Q: The target is a DUF2188 domain-containing protein from Micrococcales.

Target sequence: MPNYNVYKRGDEWVGERDDATRVSVIASTQAEAYDATRGILARQGGGEISLHGRDGAIRDKNTIAPGNDPRNIKG

Starting antibody Fv, with each chain numbered sequentially: VH: QVQLVQSGAEVKKPGSSVKVSCKASGYGVKSYNASWVRQAPGQGLEYLGYIAIKFGVTNYNDKFKGRVTITADKSTSTAYMELSSLRSEDTAVYYCARTVGGKKNDIKQVWGQGTMVTVSS VL: DVVMTQSPLSLPVTLGQPASISCRSSQSVLTDLGFNDFYWFQQRPGQSPRRLIYKGSTRESGVPDRFSGSGSGTDFTLKISRVEAEDVGVYYCMQTNHTPPTFGQGTKLEIK

This is the structural model for those sequences.
Amino acid sequence: MPNYNVYKRGDEWVGERDDATRVSVIASTQAEAYDATRGILARQGGGEISLHGRDGAIRDKNTIAPGNDPRNIKG
Amino acid sequence: QVQLVQSGAEVKKPGSSVKVSCKASGYGVKSYNASWVRQAPGQGLEYLGYIAIKFGVTNYNDKFKGRVTITADKSTSTAYMELSSLRSEDTAVYYCARTVGGKKNDIKQVWGQGTMVTVSS
Amino acid sequence: DVVMTQSPLSLPVTLGQPASISCRSSQSVLTDLGFNDFYWFQQRPGQSPRRLIYKGSTRESGVPDRFSGSGSGTDFTLKISRVEAEDVGVYYCMQTNHTPPTFGQGTKLEIK
């Protein structure tokens, strides 16, 4: 299952996969970055999000269920 | 089971720099971030910044802008904090902290033992 | 910076009695995600800080259930239902909803 991180980078919030070299999401707020990352994971068949705080601590780890796409092979 | 061990106490002169290390050890060590906090003698806690080790991203408290550099060595599971242009006001115990655990209800924060840095002429 | 104001600063308590510490933030620490970016820490004499509570009210693993956190937005309370000798130390609140993260000034809990 894909594993994403939502964390602060400079003045922005980003969503980035553990094994990626590019961020998948850039947003101005934590909530926007989290919601967009959750949507990506739901479409990819589910996974996990680690939510990073402004102090560097992991606030939360959430399991994301697959979305409403019955064609679960698109990844 | 996870421990953070920091480097030993340092005595420094004003205008110099100090680099404090923080090594994670123990079974199942896996950490993306290392955070740094300091405490002047008899005073409260003050946040310095952190590094997201996996992504190479740092975030600093602007109060220390230009004086603090936080780095990490993934191969040794060691984070570093370097403070330059030291002043007597920088005399403090410097702590590192990391979040450990793998699941929502098993997230835990672990702190190092602290490193005393004394800045005096 | 967001100012975190603790009350009281010194708290003498009789063993076995309850204790209560308040913390007020100068700005709301309720995140856009609907949880509070608010923490309580304990620092025993001569030791590193230890996180007790995160998200305002969630106990960290291994923290005794006599510790509880409550509040939302700007006003928060840490309660110890029955103070034990090992609870002596300084307690700090912290917010991380605003940059930079900031701590309260501390509350020293003593057994009288």

A: All structures and binding effects discussed here are predictions, not measurements.

Q: Is there any binding penalty from light T96→Q?

A: Yes, a penalty is predicted. Light T96, in CDR-L3, rests against target D55 and hydrogen-bonds to target R59 and, through its own backbone, target R54. The variant cannot be placed reliably on the target, so a poor fit for the long, polar glutamine is only an inference. The starting design remains the reference, the best so far.

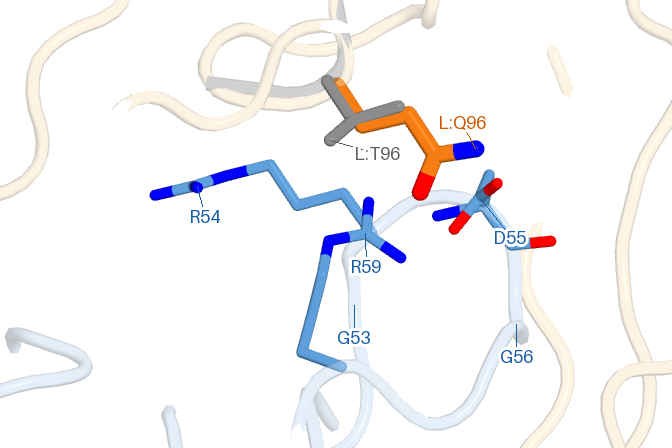
Light T96→Q laid onto the earlier pose near target R54, D55 and R59, with the old side chain gray, the new one orange and target residues blue. These views use one predicted model apiece and draw its polar contacts as dashes; a bond that most other predictions lack is treated as absent in the text.

Q: Rank heavy S35→L against the reference: which binds more strongly?

A: The reference, by a wide predicted margin. Heavy S35 hydrogen-bonds to the backbone of target D55. Leucine has no hydroxyl and may crowd this target loop, though the variant has no dependable pose to confirm that.

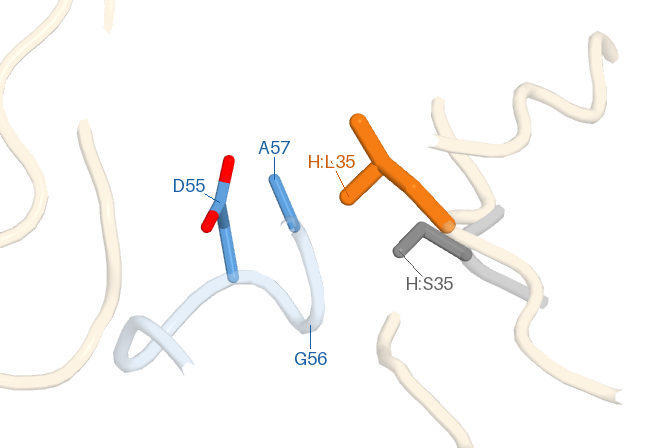
Heavy S35→L laid onto the earlier pose, beside target D55, G56 and A57.

Q: How does heavy T99→L/heavy G102→Q/light T96→I look for binding?

A: Poor; predicted binding deteriorates sharply. In the reference, heavy T99 lies against target I58 and hydrogen-bonds to its backbone, heavy G102 grazes target K61, and light T96 meets target R54, D55 and R59. The substitutions remove two hydroxyls and add bulk, but the resulting pose is uncertain and none can be blamed individually.

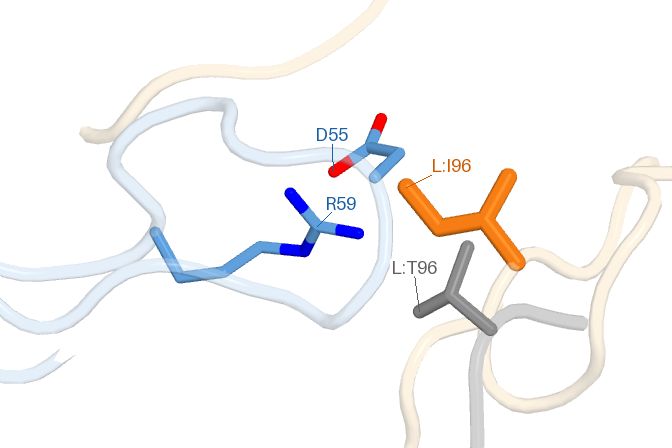
Light T96→I with target D55 and R59.

Q: Label light T96→V as a gain, a loss or neutral for binding.

A: A large predicted gain, making this the new reference. Valine keeps threonine's shape with a methyl in place of the hydroxyl, and only brushes target R54, D55 and R59. Light Y39 gains a hydrogen bond to target D55, while heavy I107 and light K55 settle against target I58 and R59, respectively. Heavy K54 and light P101 lose some packing. Possibly a nonpolar residue here lets its neighbors seat better.

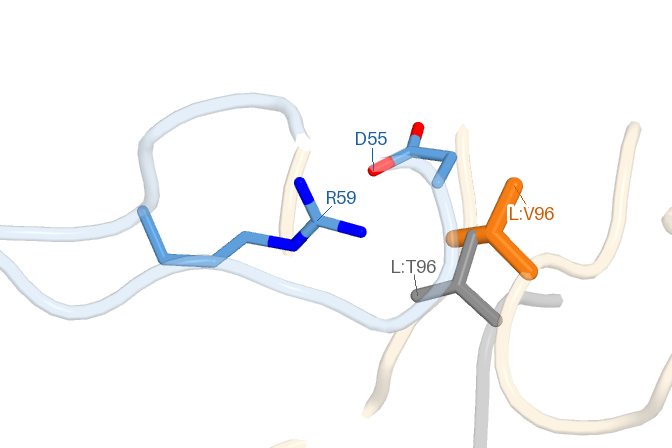
Light T96→V with target D55 and R59.

Q: Can you tell me how binding shifts, if at all, with heavy I107→F?

A: It shows no real shift in the prediction, so the reference stays. Isoleucine touches target I58, whereas the ring stretches along target I58, R59, D60 and K61. Heavy T99 loses contact with target A57. Broader contact alone brings no evident benefit.

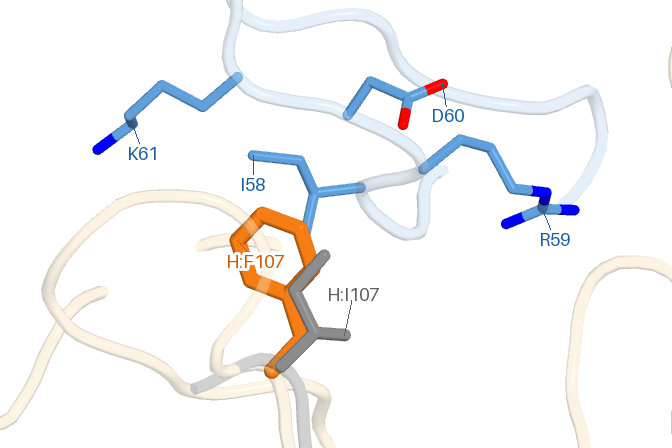
Heavy I107→F alongside target I58 through K61.

Q: Does light D32→H carry a binding penalty?

A: Yes, a severe one is predicted. Light D32 hydrogen-bonds to target T29 and to the backbone of target Q30 and A31, where a helix begins. Aspartate suits the exposed backbone NH groups at such a site. Histidine keeps only faint contact with target A31, so losing that helix cap is the likely cause.

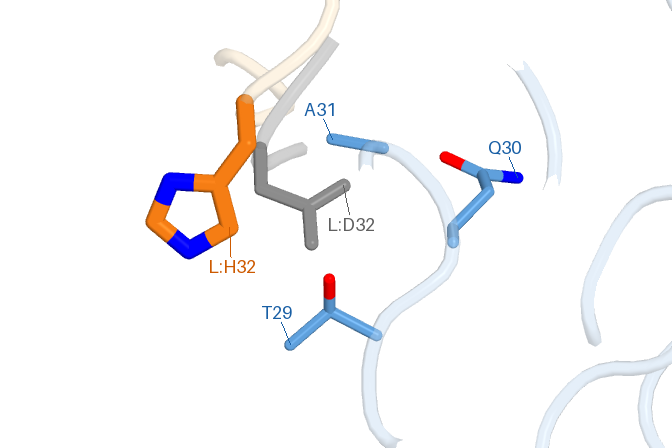
Light D32→H with target T29, Q30 and A31.

Q: Which binds more strongly, light H98→Y or the reference?

A: The reference is predicted to be far stronger. Histidine and tyrosine both make only glancing contact with target R54, so the contacts do not explain the difference.

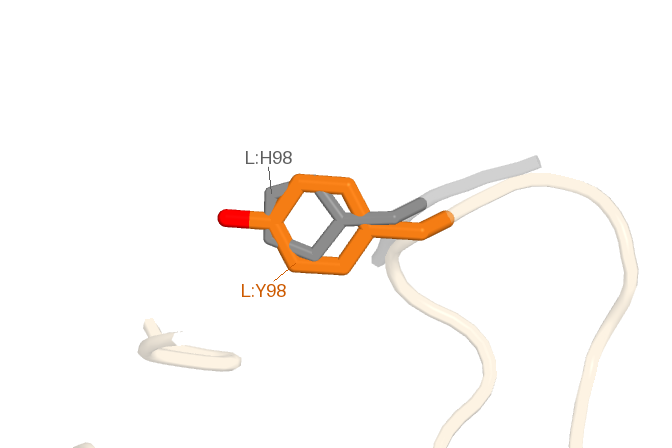
Light H98→Y, with no target residue near enough to be drawn.

Q: How does heavy A52→M look?

A: Promising: modelled binding improves, and this becomes the reference. Alanine in this CDR-H2 position has no lasting contact, while methionine reaches target Y7, H52 and G56, plausibly filling empty space with its flexible, nonpolar chain. Nearby, heavy F55 shifts its packing from target H52 to E16, and heavy K54 trades its salt bridge with target D18 for packing.

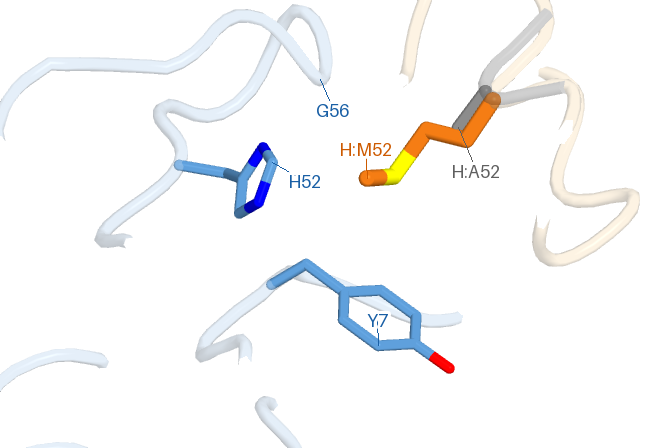
Heavy A52→M with target Y7, H52 and G56.

Q: Is heavy V57→Y/heavy G101→V/heavy I107→L a gain, a loss or neutral?

A: Neutral, as predicted, so none is kept. Heavy Y57 retains valine's contacts with target Y7 and R9 and adds a hydrogen bond to the backbone of target G10. Heavy V101 newly reaches target I58 and K61, and heavy L107 covers target I58 and R59 as isoleucine does. Heavy T99 loses target A57, but it is unclear why the added contacts yield nothing.

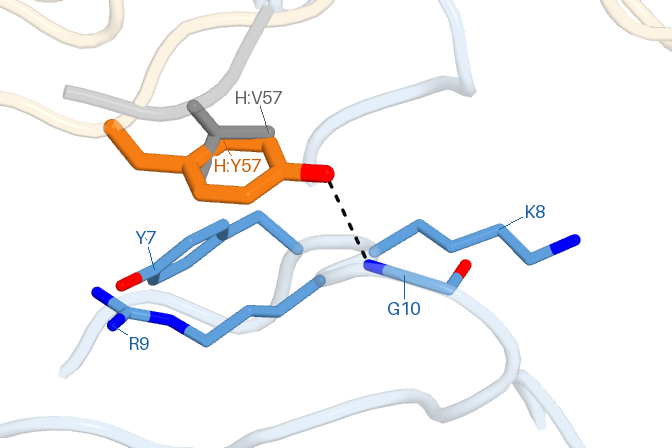
Heavy V57→Y beside target Y7, R9 and G10.

Q: How does binding shift, if at all, with heavy M52→L/light V96→I/light N97→D?

A: Computed binding shifts steeply downward. Heavy L52 keeps methionine's partners, light I96 presses closer to target D55, and light D97 adds a salt bridge to its backbone hydrogen bond with target R54. However, light D32 loses its bonds to the backbone of target Q30 and A31. That may outweigh the additions, though which substitution causes it is unresolved.

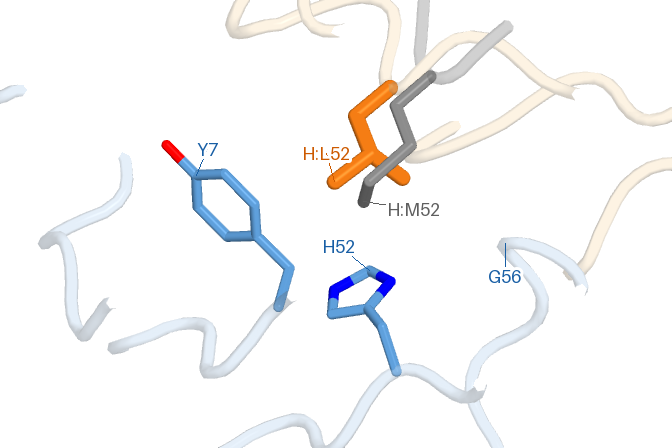
Heavy M52→L with target Y7, H52 and G56.

Q: Any binding penalty from heavy Y32→R/heavy G102→W/light T31→L?

A: Yes, a large predicted penalty. Heavy Y32 hydrogen-bonds to target D18 and leans on target H52; arginine keeps the latter contact, forms a salt bridge with target D18 and bonds to target N5. Heavy W102 and light L31, like the residues they replace, only skim the target. Leaving these hydrophobic groups with little to bury against may be costly, but the contacts give no clear explanation.

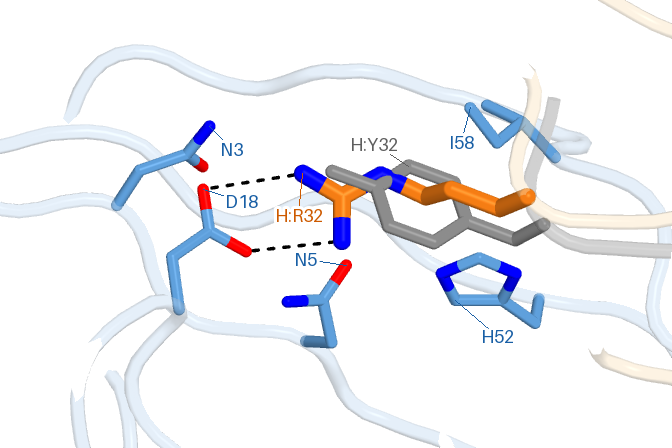
Heavy Y32→R with target N5, D18 and H52.

Q: Rank heavy I107→F/light T31→D/light P101→F against the reference.

A: The variant is predicted to bind more strongly and becomes the reference. Heavy F107 adds target D60 to the contacts with target I58 and R59. Light D31 turns a faint touch on target Q30 into a hydrogen bond and forms a salt bridge with target R59. Light F101 lies against target R54 and D55, where proline has no steady contact. In exchange, light Y39 releases target R59, and light K55 loses its salt bridge to target D60. Since heavy I107→F alone is neutral in an earlier reference, the light substitutions probably matter, but neither is tested alone.

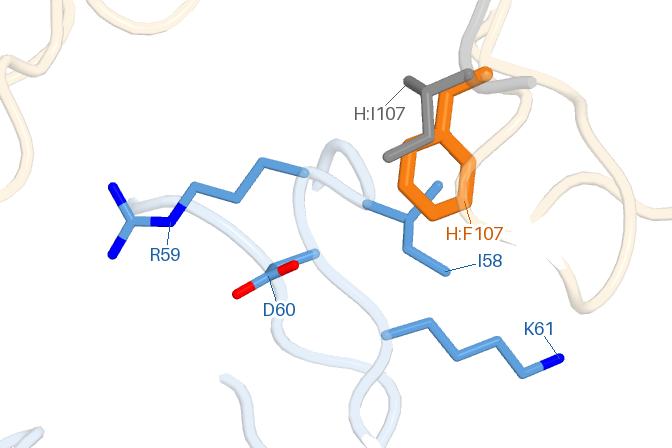
Heavy I107→F with target I58, R59, D60 and K61.

Q: How does light V96→L look for binding?

A: Unremarkable, with predicted binding about the same, so valine stays. Both side chains sit against target D55, and the salt bridge from light K55 to target D60 returns without clear benefit. The position seems to tolerate a somewhat larger nonpolar residue.

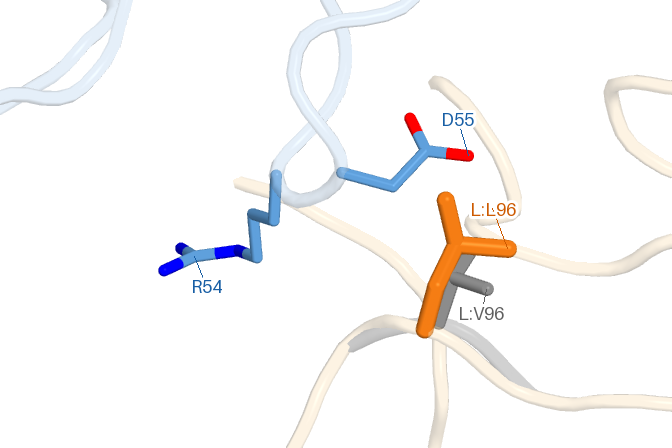
Light V96→L with target R54 and D55.

Q: Gain, loss or neutral for heavy N33→I/heavy K103→D/light K55→Y?

A: A large predicted loss. Heavy I33 keeps asparagine's contacts with target G56 and A57, and heavy position 103 has no stable partner either way. Light Y55 rests on target R59 but lacks lysine's hydrogen bond to its backbone. Heavy Y32, Y50 and F107 lose packing against target H52, R54 and R59, respectively, suggesting a general loosening that cannot be traced to one substitution.

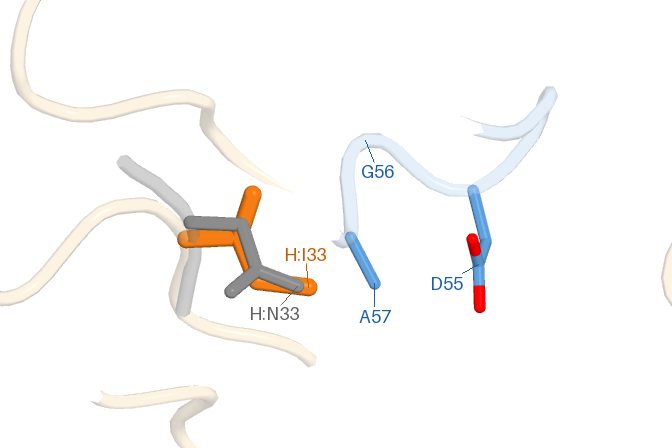
Heavy N33→I beside target D55, G56 and A57.

Q: Does binding shift with heavy T99→F/heavy K103→P/heavy F107→Y?

A: It shifts downward in the prediction, so the reference stands. Heavy F99 touches target A57 as threonine does, and heavy P103, like lysine, has no steady contact. Heavy Y107 keeps phenylalanine's partners and adds target K61, including a hydrogen bond to its backbone. Heavy N33 loses target A57, perhaps through crowding, and proline may also constrain CDR-H3; these effects are not separated.

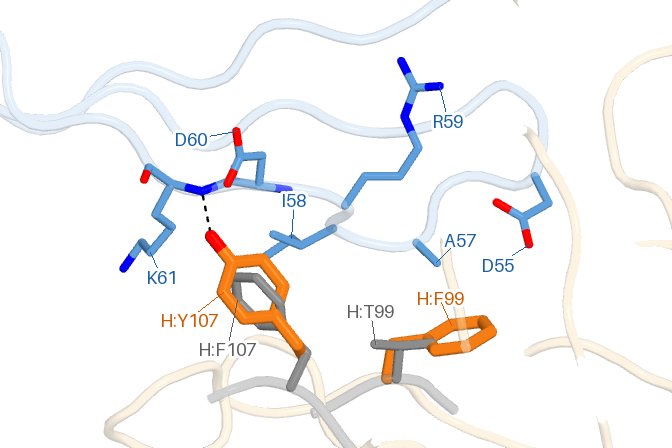
Heavy F107→Y and heavy T99→F with target D55 and A57 through K61.

Q: Which design is best overall?

A: The one carrying heavy A52→M/heavy I107→F/light T31→D/light T96→V/light P101→F. It is predicted to bind far better than the start, with a confidently modelled interface.

Its sequence: VH: QVQLVQSGAEVKKPGSSVKVSCKASGYGVKSYNASWVRQAPGQGLEYLGYIMIKFGVTNYNDKFKGRVTITADKSTSTAYMELSSLRSEDTAVYYCARTVGGKKNDFKQVWGQGTMVTVSS VL: DVVMTQSPLSLPVTLGQPASISCRSSQSVLDDLGFNDFYWFQQRPGQSPRRLIYKGSTRESGVPDRFSGSGSGTDFTLKISRVEAEDVGVYYCMQVNHTPFTFGQGTKLEIK

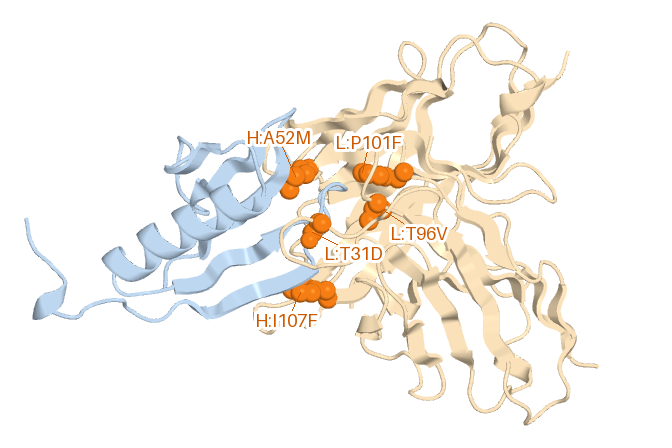
The whole final complex, with the target pale blue, the binder pale orange and side chains that differ from the start as orange spheres.

Q: What does this target want from a binder?

A: The predictions favor nonpolar and aromatic packing along target R54 through D60: valine or leucine at light 96, together with heavy Y50, light F101 and a hydrophobic residue at heavy 107. They favor methionine at heavy 52 to reach target Y7, H52 and G56, while heavy F55 and V57 cover the strand around target Y7.

The favored polar contacts are largely acidic. Light D32 caps the helix at target Q30 and A31, light D31 pairs with target R59, and light D37 pairs with target R54 and R59.

The predictions argue against histidine at light 32, glutamine at light 96, tyrosine at light 98 and leucine at heavy 35. They also discourage adding bulk merely for more contacts, since several variants that touch more of the target fare no better.